# Side-chain replacements in a minibinder for an OmpR/PhoB-type domain

The starting design was an 82-residue helical minibinder directed at an OmpR/PhoB-type domain-containing protein from Bacillota. All structures and binding changes were computed, and none was measured in the laboratory.

Target sequence: MNPVEIDKHIFYDPEQKKLICDHKTIELTPYQTKILDLLVKADGHVVLRKDLMIALWQTEQYIGAGTLTTHISRLRQKLKKETGTPIICTAKGKGYYVPQTVEK

Starting design: SDEDDLIEEIALMLFYEAVRENPKEAEKIFEEVFEMYAAIMRRRNGDSAATEERIRDFREMLKDFSDDVLDELEAEEEEEEQ

This is the structural model for those sequences.
């Protein structure tokens, strides 16, 4: 799978599972990497909250209140600080997505 | 630090639990959690410019978190009524 352009100067390499901004690799935790990988591979489509929870924790039950929401918020803030863009969008009432942006 | 990251996580989870119990008080709970976080960070790390920047960053994150929490709770309510 070819590198995905998320925004100007921001790319995700799905084979190496690396986020790159202005030619620099952005350090992500394993959970942050898994979240971003799932959202980018959805090609701009919404990934439901329950589907993310199943992929991350093998269950949508008993993970603790707000655990996914906490991980998303912290990742979004990190991406904003590191790249200038939060990258991850909320689809109200459903889940999350990463918009696809292609220059030219 | 690890400890600052833990304080942040606790504050977010306290916000979540309080708003889940009383969603109509979300604005009041927001201010209470933010002031608690700011007080803790100033006590631990001082009043430096770096500490104040982290406090401002947390407020921004808490705002985004609050929006997602309220959206999540509304979606759960709709599912239960079907």
């Amino acid at each position: 799978m070819n590198p995905v352009e998320i925004d100007k100067h921001i790319f995700y390499d799905p084979e190496q599972k690396k986020l790159i901004c202005d030619h620099k690799t952005i350090e992500l935790t394993p959970y942050q990497t898994k979240i971003l990988d799932l959202l980018v591979k959805a090609d701009g489509h919404v990934v439901l909250r329950k589907d993310l929870m199943i992929a991350l924790w093998q269950t949508e039950q008993y993970i603790g209140a707000g655990t996914l929401t906490t991980h998303i918020s912290r990742l979004r803030q990190k991406l904003k600080k590191e790249t200038g863009t939060p990258i991850i969008c909320t689809a109200k009432g459903k889940g999350y997505y990463v918009p696809q942006t292609v220059e030219k | 630090s690890d400890e600052d990251d833990l304080i942040e996580e606790i504050a977010l989870m306290l916000f979540y639990e309080a708003v889940r119990e009383n969603p109509k008080e979300a604005e009041k709970i927001f201010e209470e959690v933010f002031e608690m976080y700011a007080a803790i960070m100033r006590r631990r790390n001082g009043d430096s410019a770096a500490t104040e920047e982290r406090i401002r960053d947390f407020r921004e994150m808490l705002k985004d978190f609050s929006d997602d929490v309220l959206d999540e709770l509304e979606a759960e309510e709709e599912e239960e009524e079907q």

Binder helices 1 and 3 lay against the target helix spanning G66 to K81. On helix 1, D5, E8 and E9 formed salt bridges with target R74, while L12, M13 and Y16 packed between target A65 and R74. Helix 3 set M61 and F65 against the middle of the target helix and paired acidic side chains with target R49, R76, K80 and K81.

Each mutant was compared with the parent sequence, the best design at that point. Replacements always refer to the binder.

## Helix 3 and its neighbours

Introducing D68→A + D71→H + E72→Y sharply lowered the binder's predicted affinity. In the parent, D68 and D71 had formed salt bridges with target R76 and R49, respectively, and E72 had hydrogen-bonded to target T69. The mutant could not be placed reliably, but removing three negative charges beside two arginines was a plausible cause.

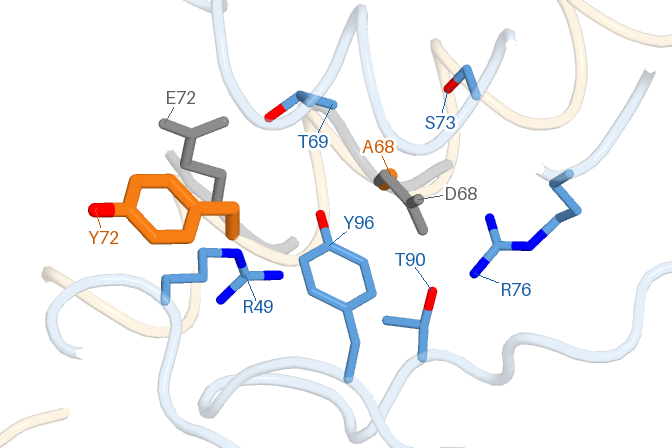
D68→A and E72→Y laid onto the parent's pose near target R49, T69 and R76, with old side chains gray, new ones orange and target residues blue. The close-ups each come from a single predicted structure, whose polar contacts are dashed; the text goes by what most predictions agree on, which may be fewer bonds.

With Y16→S + M61→Y + A75→T, the binder was predicted to hold the target far less firmly. Y16 had rested on target A65 and G66, M61 on target S73, R74 and Q77, and A75 on target G93. No dependable binding mode emerged to show which change mattered.

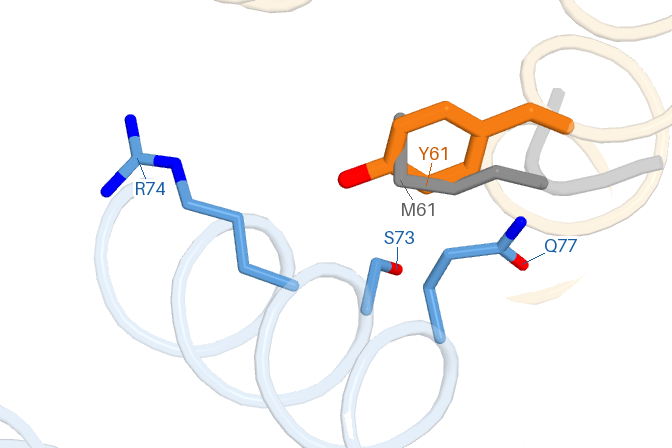
M61→Y with target S73, R74 and Q77.

## The surface around target T70 and R74

Relative to the parent sequence, E9→F + M13→T + F65→V was predicted to favor complex formation. F9 gave up a salt bridge with target R74 but packed against target T67, T70, H71 and R74, suggesting that this polar patch offered enough nonpolar surface for a ring. T13 exchanged packing on target G66 for a hydrogen bond to target T70, and the smaller V65 kept only the contact with target T69. The three contributions could not be separated, and all three replacements were carried forward.

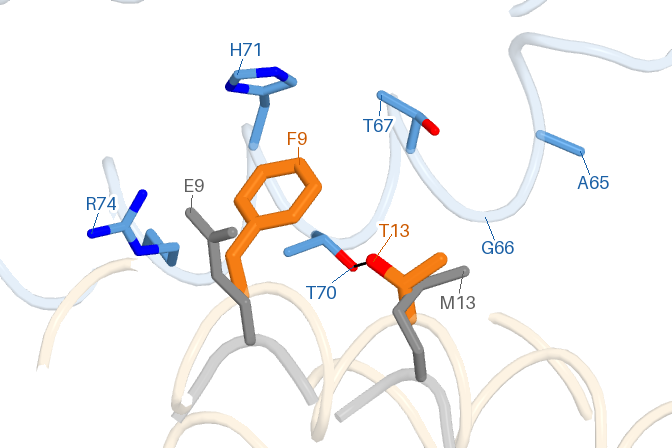
E9→F and M13→T with target G66, T67, T70, H71 and R74.

The Y16→V + D68→V mutant looked like a much worse binder than its parent in the prediction. V16 reached only target G66, whereas tyrosine had also covered target A65 and T69. V68 still touched target T69 but could not hydrogen-bond to target Y96, and binder T13 lost its bond to target T70.

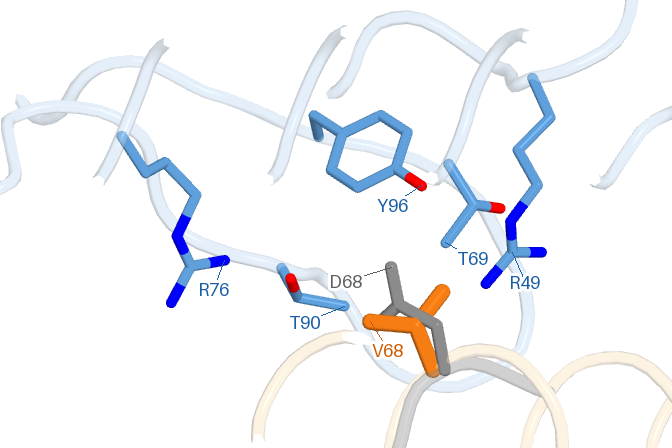
D68→V with target R49, T69, R76, T90 and Y96.

For predicted binding, F9→H + M61→F + E72→S was strongly detrimental. The more polar H9 made no lasting contact where phenylalanine had packed. The rigid F61 lost both the packing on target Q77 and a backbone hydrogen bond with target S73, and S72 forfeited a salt bridge with target R49.

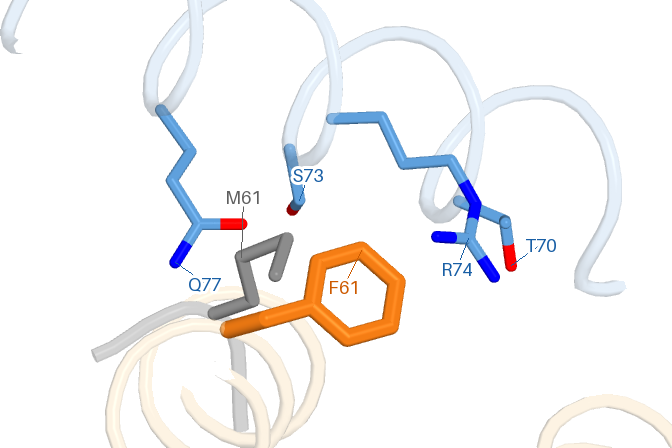
M61→F with target T70, S73, R74 and Q77.

Introducing Y16→E + D64→S + A75→L greatly reduced the computed affinity. E16 hydrogen-bonded to target T69, S64 to target R76, and L75 packed on target K92. These gains apparently did not offset the loss of the tyrosine's contact with target A65, binder M61's packing on target S73 and binder D5's salt bridge with target R74.

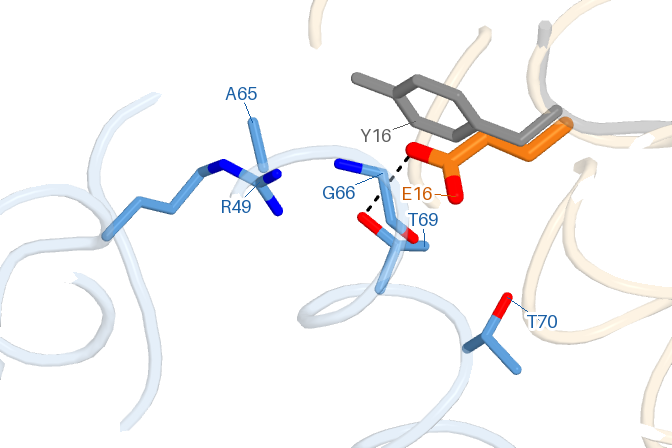
Y16→E with target A65, G66, T69 and T70.

With D5→Q + F9→Q + V65→Q, the modelled binder held the target much more weakly. Glutamines displaced a charge partner of target R74, the ring beside it and a nonpolar contact with target T69. The mutant's position was too uncertain to assign new contacts.

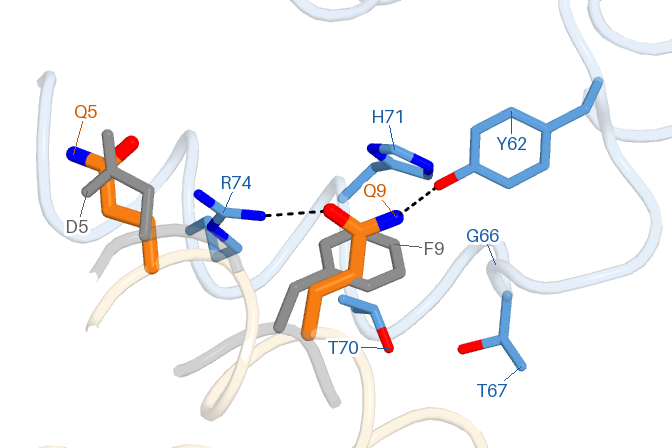
F9→Q and D5→Q with target T67, T70, H71 and R74.

## The central contacts of both helices

Relative to the parent sequence, F9→L + E17→D + D64→Q was predicted to disfavor complex formation. L9 only grazed target T70, H71 and R74, suggesting that hydrophobicity without the ring's broad face was insufficient. D17 lost a marginal contact with target G66, Q64 packed on target R76, and binder E60 lost its bonds to target Q77 and K80.

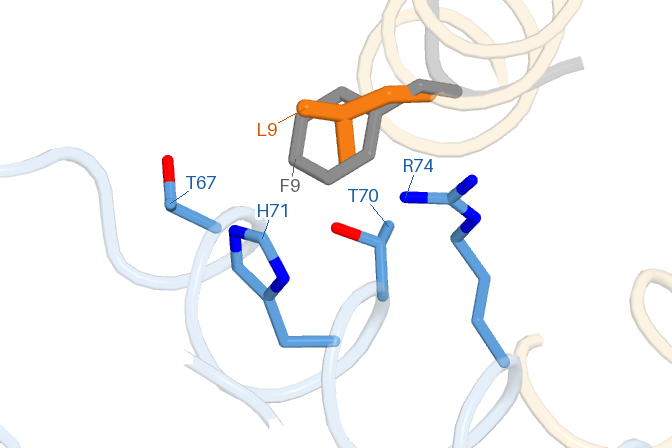
F9→L with target T67, T70, H71 and R74.

The M61→T + V65→Q mutant appeared far inferior to its parent in predicted binding. The shorter T61 no longer reached target Q77. Although Q65 added hydrogen bonds with target T70 and S73, binder F9 lost its packing on target T67 and R74, so the new bonds may have come at the expense of fit.

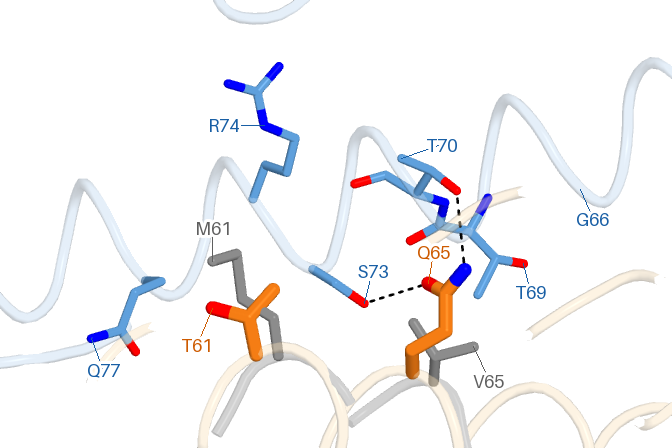
M61→T and V65→Q with target T69, T70, S73, R74 and Q77.

For binding, Y16→L + M61→K + D71→S was computed to be highly detrimental. It changed the side chains resting on target A65, R74 and K92, and gave no trustworthy placement. Lysine at 61 would have put a positive charge beside target R74, a possible source of repulsion.

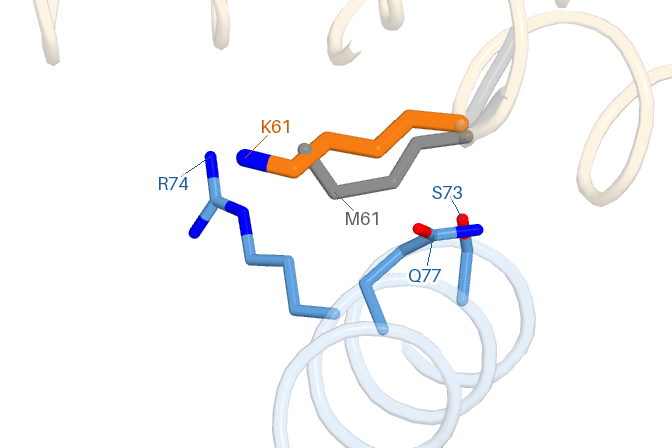
M61→K with target S73, R74 and Q77.

Introducing E8→Y + D64→T caused a large drop in predicted affinity and left the binding mode unresolved. E8 had formed a salt bridge with target R74, while D64 had only brushed target S73 and R76. Both replacements removed negative charge near an arginine.

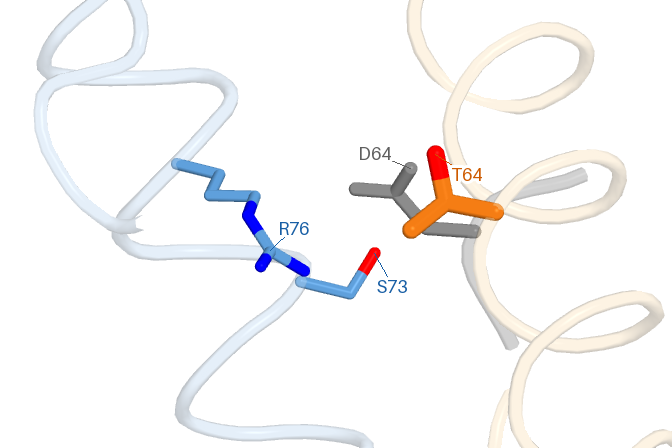
D64→T laid onto the parent's pose, with target S73 and R76.

With F9→D + L12→N, the binder was expected to grip the target far less firmly. Both parent residues had packed on target T70 and R74. No reliable complex was obtained, consistent with short polar side chains being unable to supply that packing.

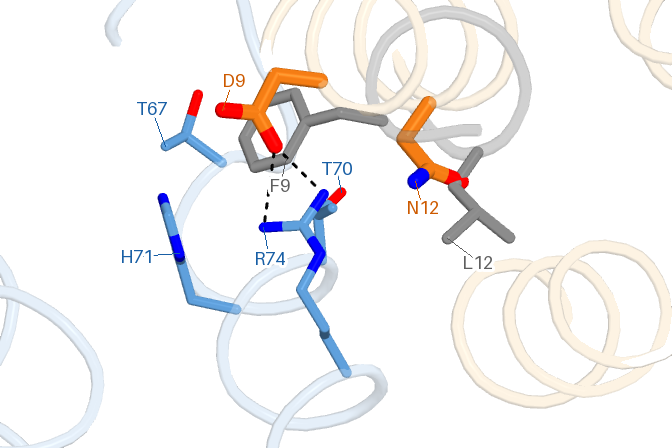
F9→D and L12→N with target T67, T70, H71 and R74.

## The charged rim

Relative to the parent sequence, M36→R + E72→M seemed to favor the modelled complex. M72 lost the salt bridge with target R49 but kept packing on it and reached target G93. Binder D68 took up the salt bridge and hydrogen-bonded to target T69, so packing was apparently gained without leaving the arginine unpaired. Position 36, on helix 2, made no persistent target contact before or after, though an indirect effect remained possible. Both replacements were carried forward.

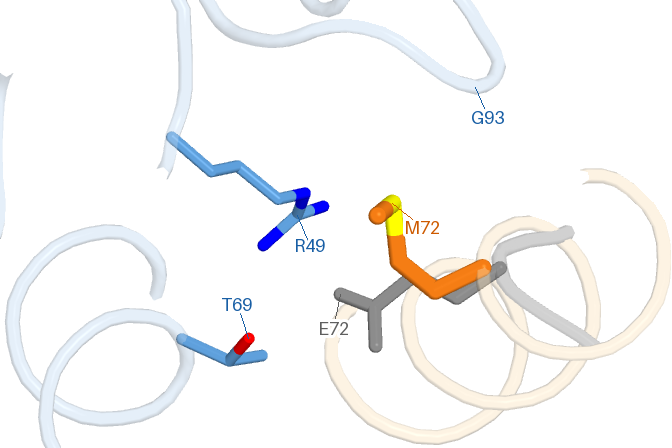
E72→M with target R49, T69 and G93.

The D5→F + E8→D mutant was predicted to be a much poorer binder than its parent. D8 kept the salt bridge with target R74, whereas F5 replaced one with packing. Binder F9 lost its own contact with that arginine, suggesting that the surrounding arrangement had been disturbed.

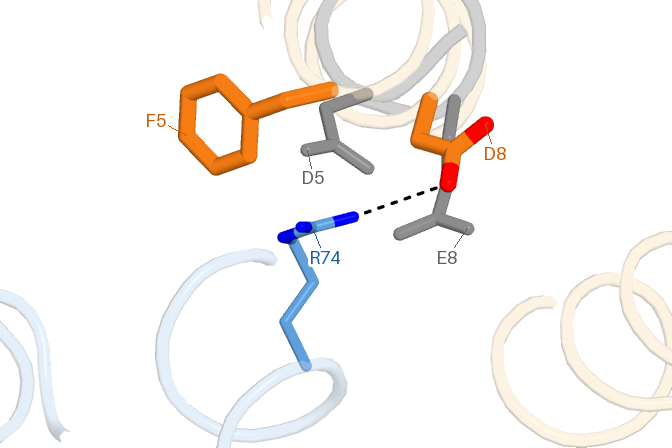
E8→D and D5→F with target R74.

For predicted binding, E8→Y + E17→S + D57→Q was severely detrimental. E8 and D57 had formed salt bridges with target R74 and K81, respectively, while E17 had only skimmed target G64 to G66. The mutant had no well-defined placement, and the lost charge pairs were the likeliest explanation.

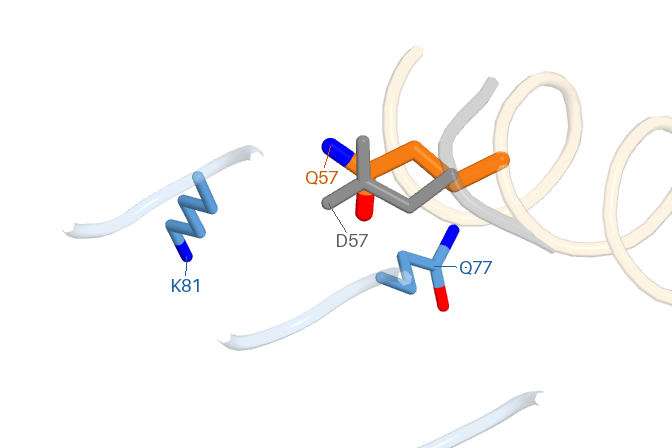
D57→Q with target Q77 and K81.

Introducing E53→L + E60→Q lowered the predicted affinity. L53 lost the salt bridge with target K81. Q60 still packed on target Q77 but lost the hydrogen bond to it and the salt bridge with target K80, pointing to a role for charge at this end.

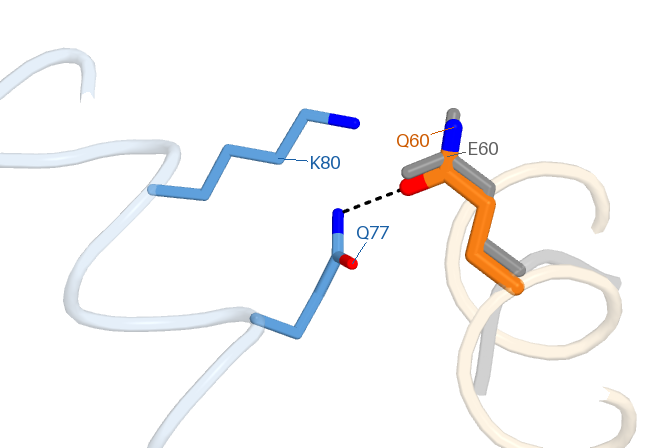
E60→Q with target Q77 and K80.

With E17→K + E53→D + M61→S, the binder's computed hold on the target was far weaker. K17 lost a faint contact, and the shorter D53 no longer reached target K81 despite keeping its charge. S61 retained the backbone hydrogen bond with target S73 but none of methionine's packing, and binder D64 lost a salt bridge with target R76.

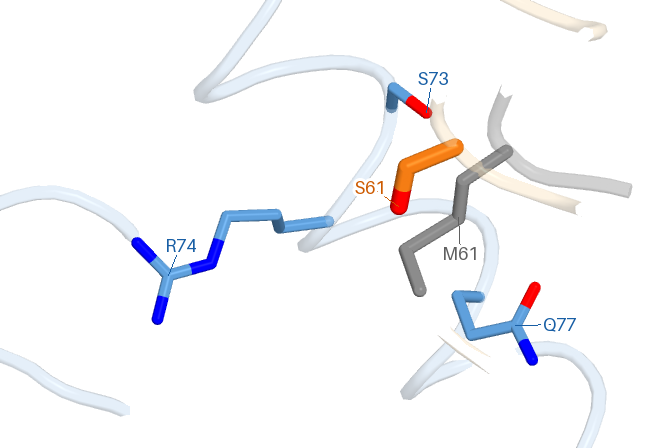
M61→S with target S73, R74 and Q77.

## What the predictions favor at this target

The best design combined E9→F + M13→T + F65→V with M36→R + E72→M. Its modelled interface was well defined, and its predicted binding was far better than that of the starting design.

Final design: SDEDDLIEFIALTLFYEAVRENPKEAEKIFEEVFERYAAIMRRRNGDSAATEERIRDFREMLKDVSDDVLDMLEAEEEEEEQ

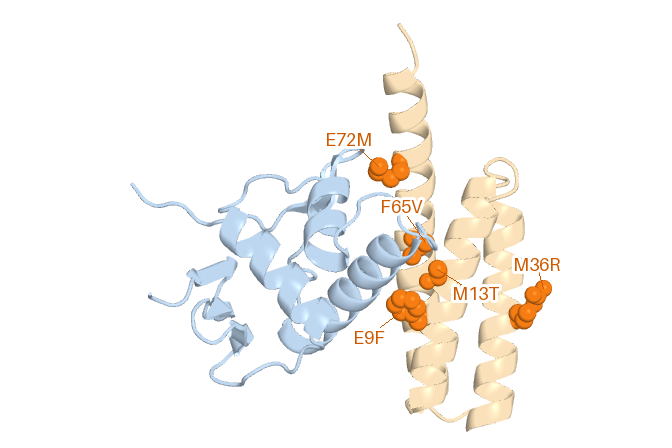
The final complex, with the target pale blue, the binder pale orange and side chains that differ from the start as orange spheres.

Because every mutant carried several replacements, preferences at single positions remained inferences. The predictions favored a largely nonpolar centre: a phenylalanine ring at binder position 9 against target T70, H71 and R74, L12 beside it, tyrosine at 16 over target A65, G66 and T69, and a long, flexible methionine at 61 across target S73, R74 and Q77. Small side chains fitted at 13, where threonine hydrogen-bonded to target T70, and at 65, where valine met target T69. Methionine suited position 72, with binder D68 pairing with target R49.

Around this centre, the predictions favored acidic binder residues long enough to reach their partners: D5 and E8 for target R74, E53 and D57 for target K81, E60 for target K80, and D64 for target R76. They disfavored mutants that stripped these rim charges, removed the ring at 16, replaced F9 or M61, or traded central packing for extra hydrogen bonds.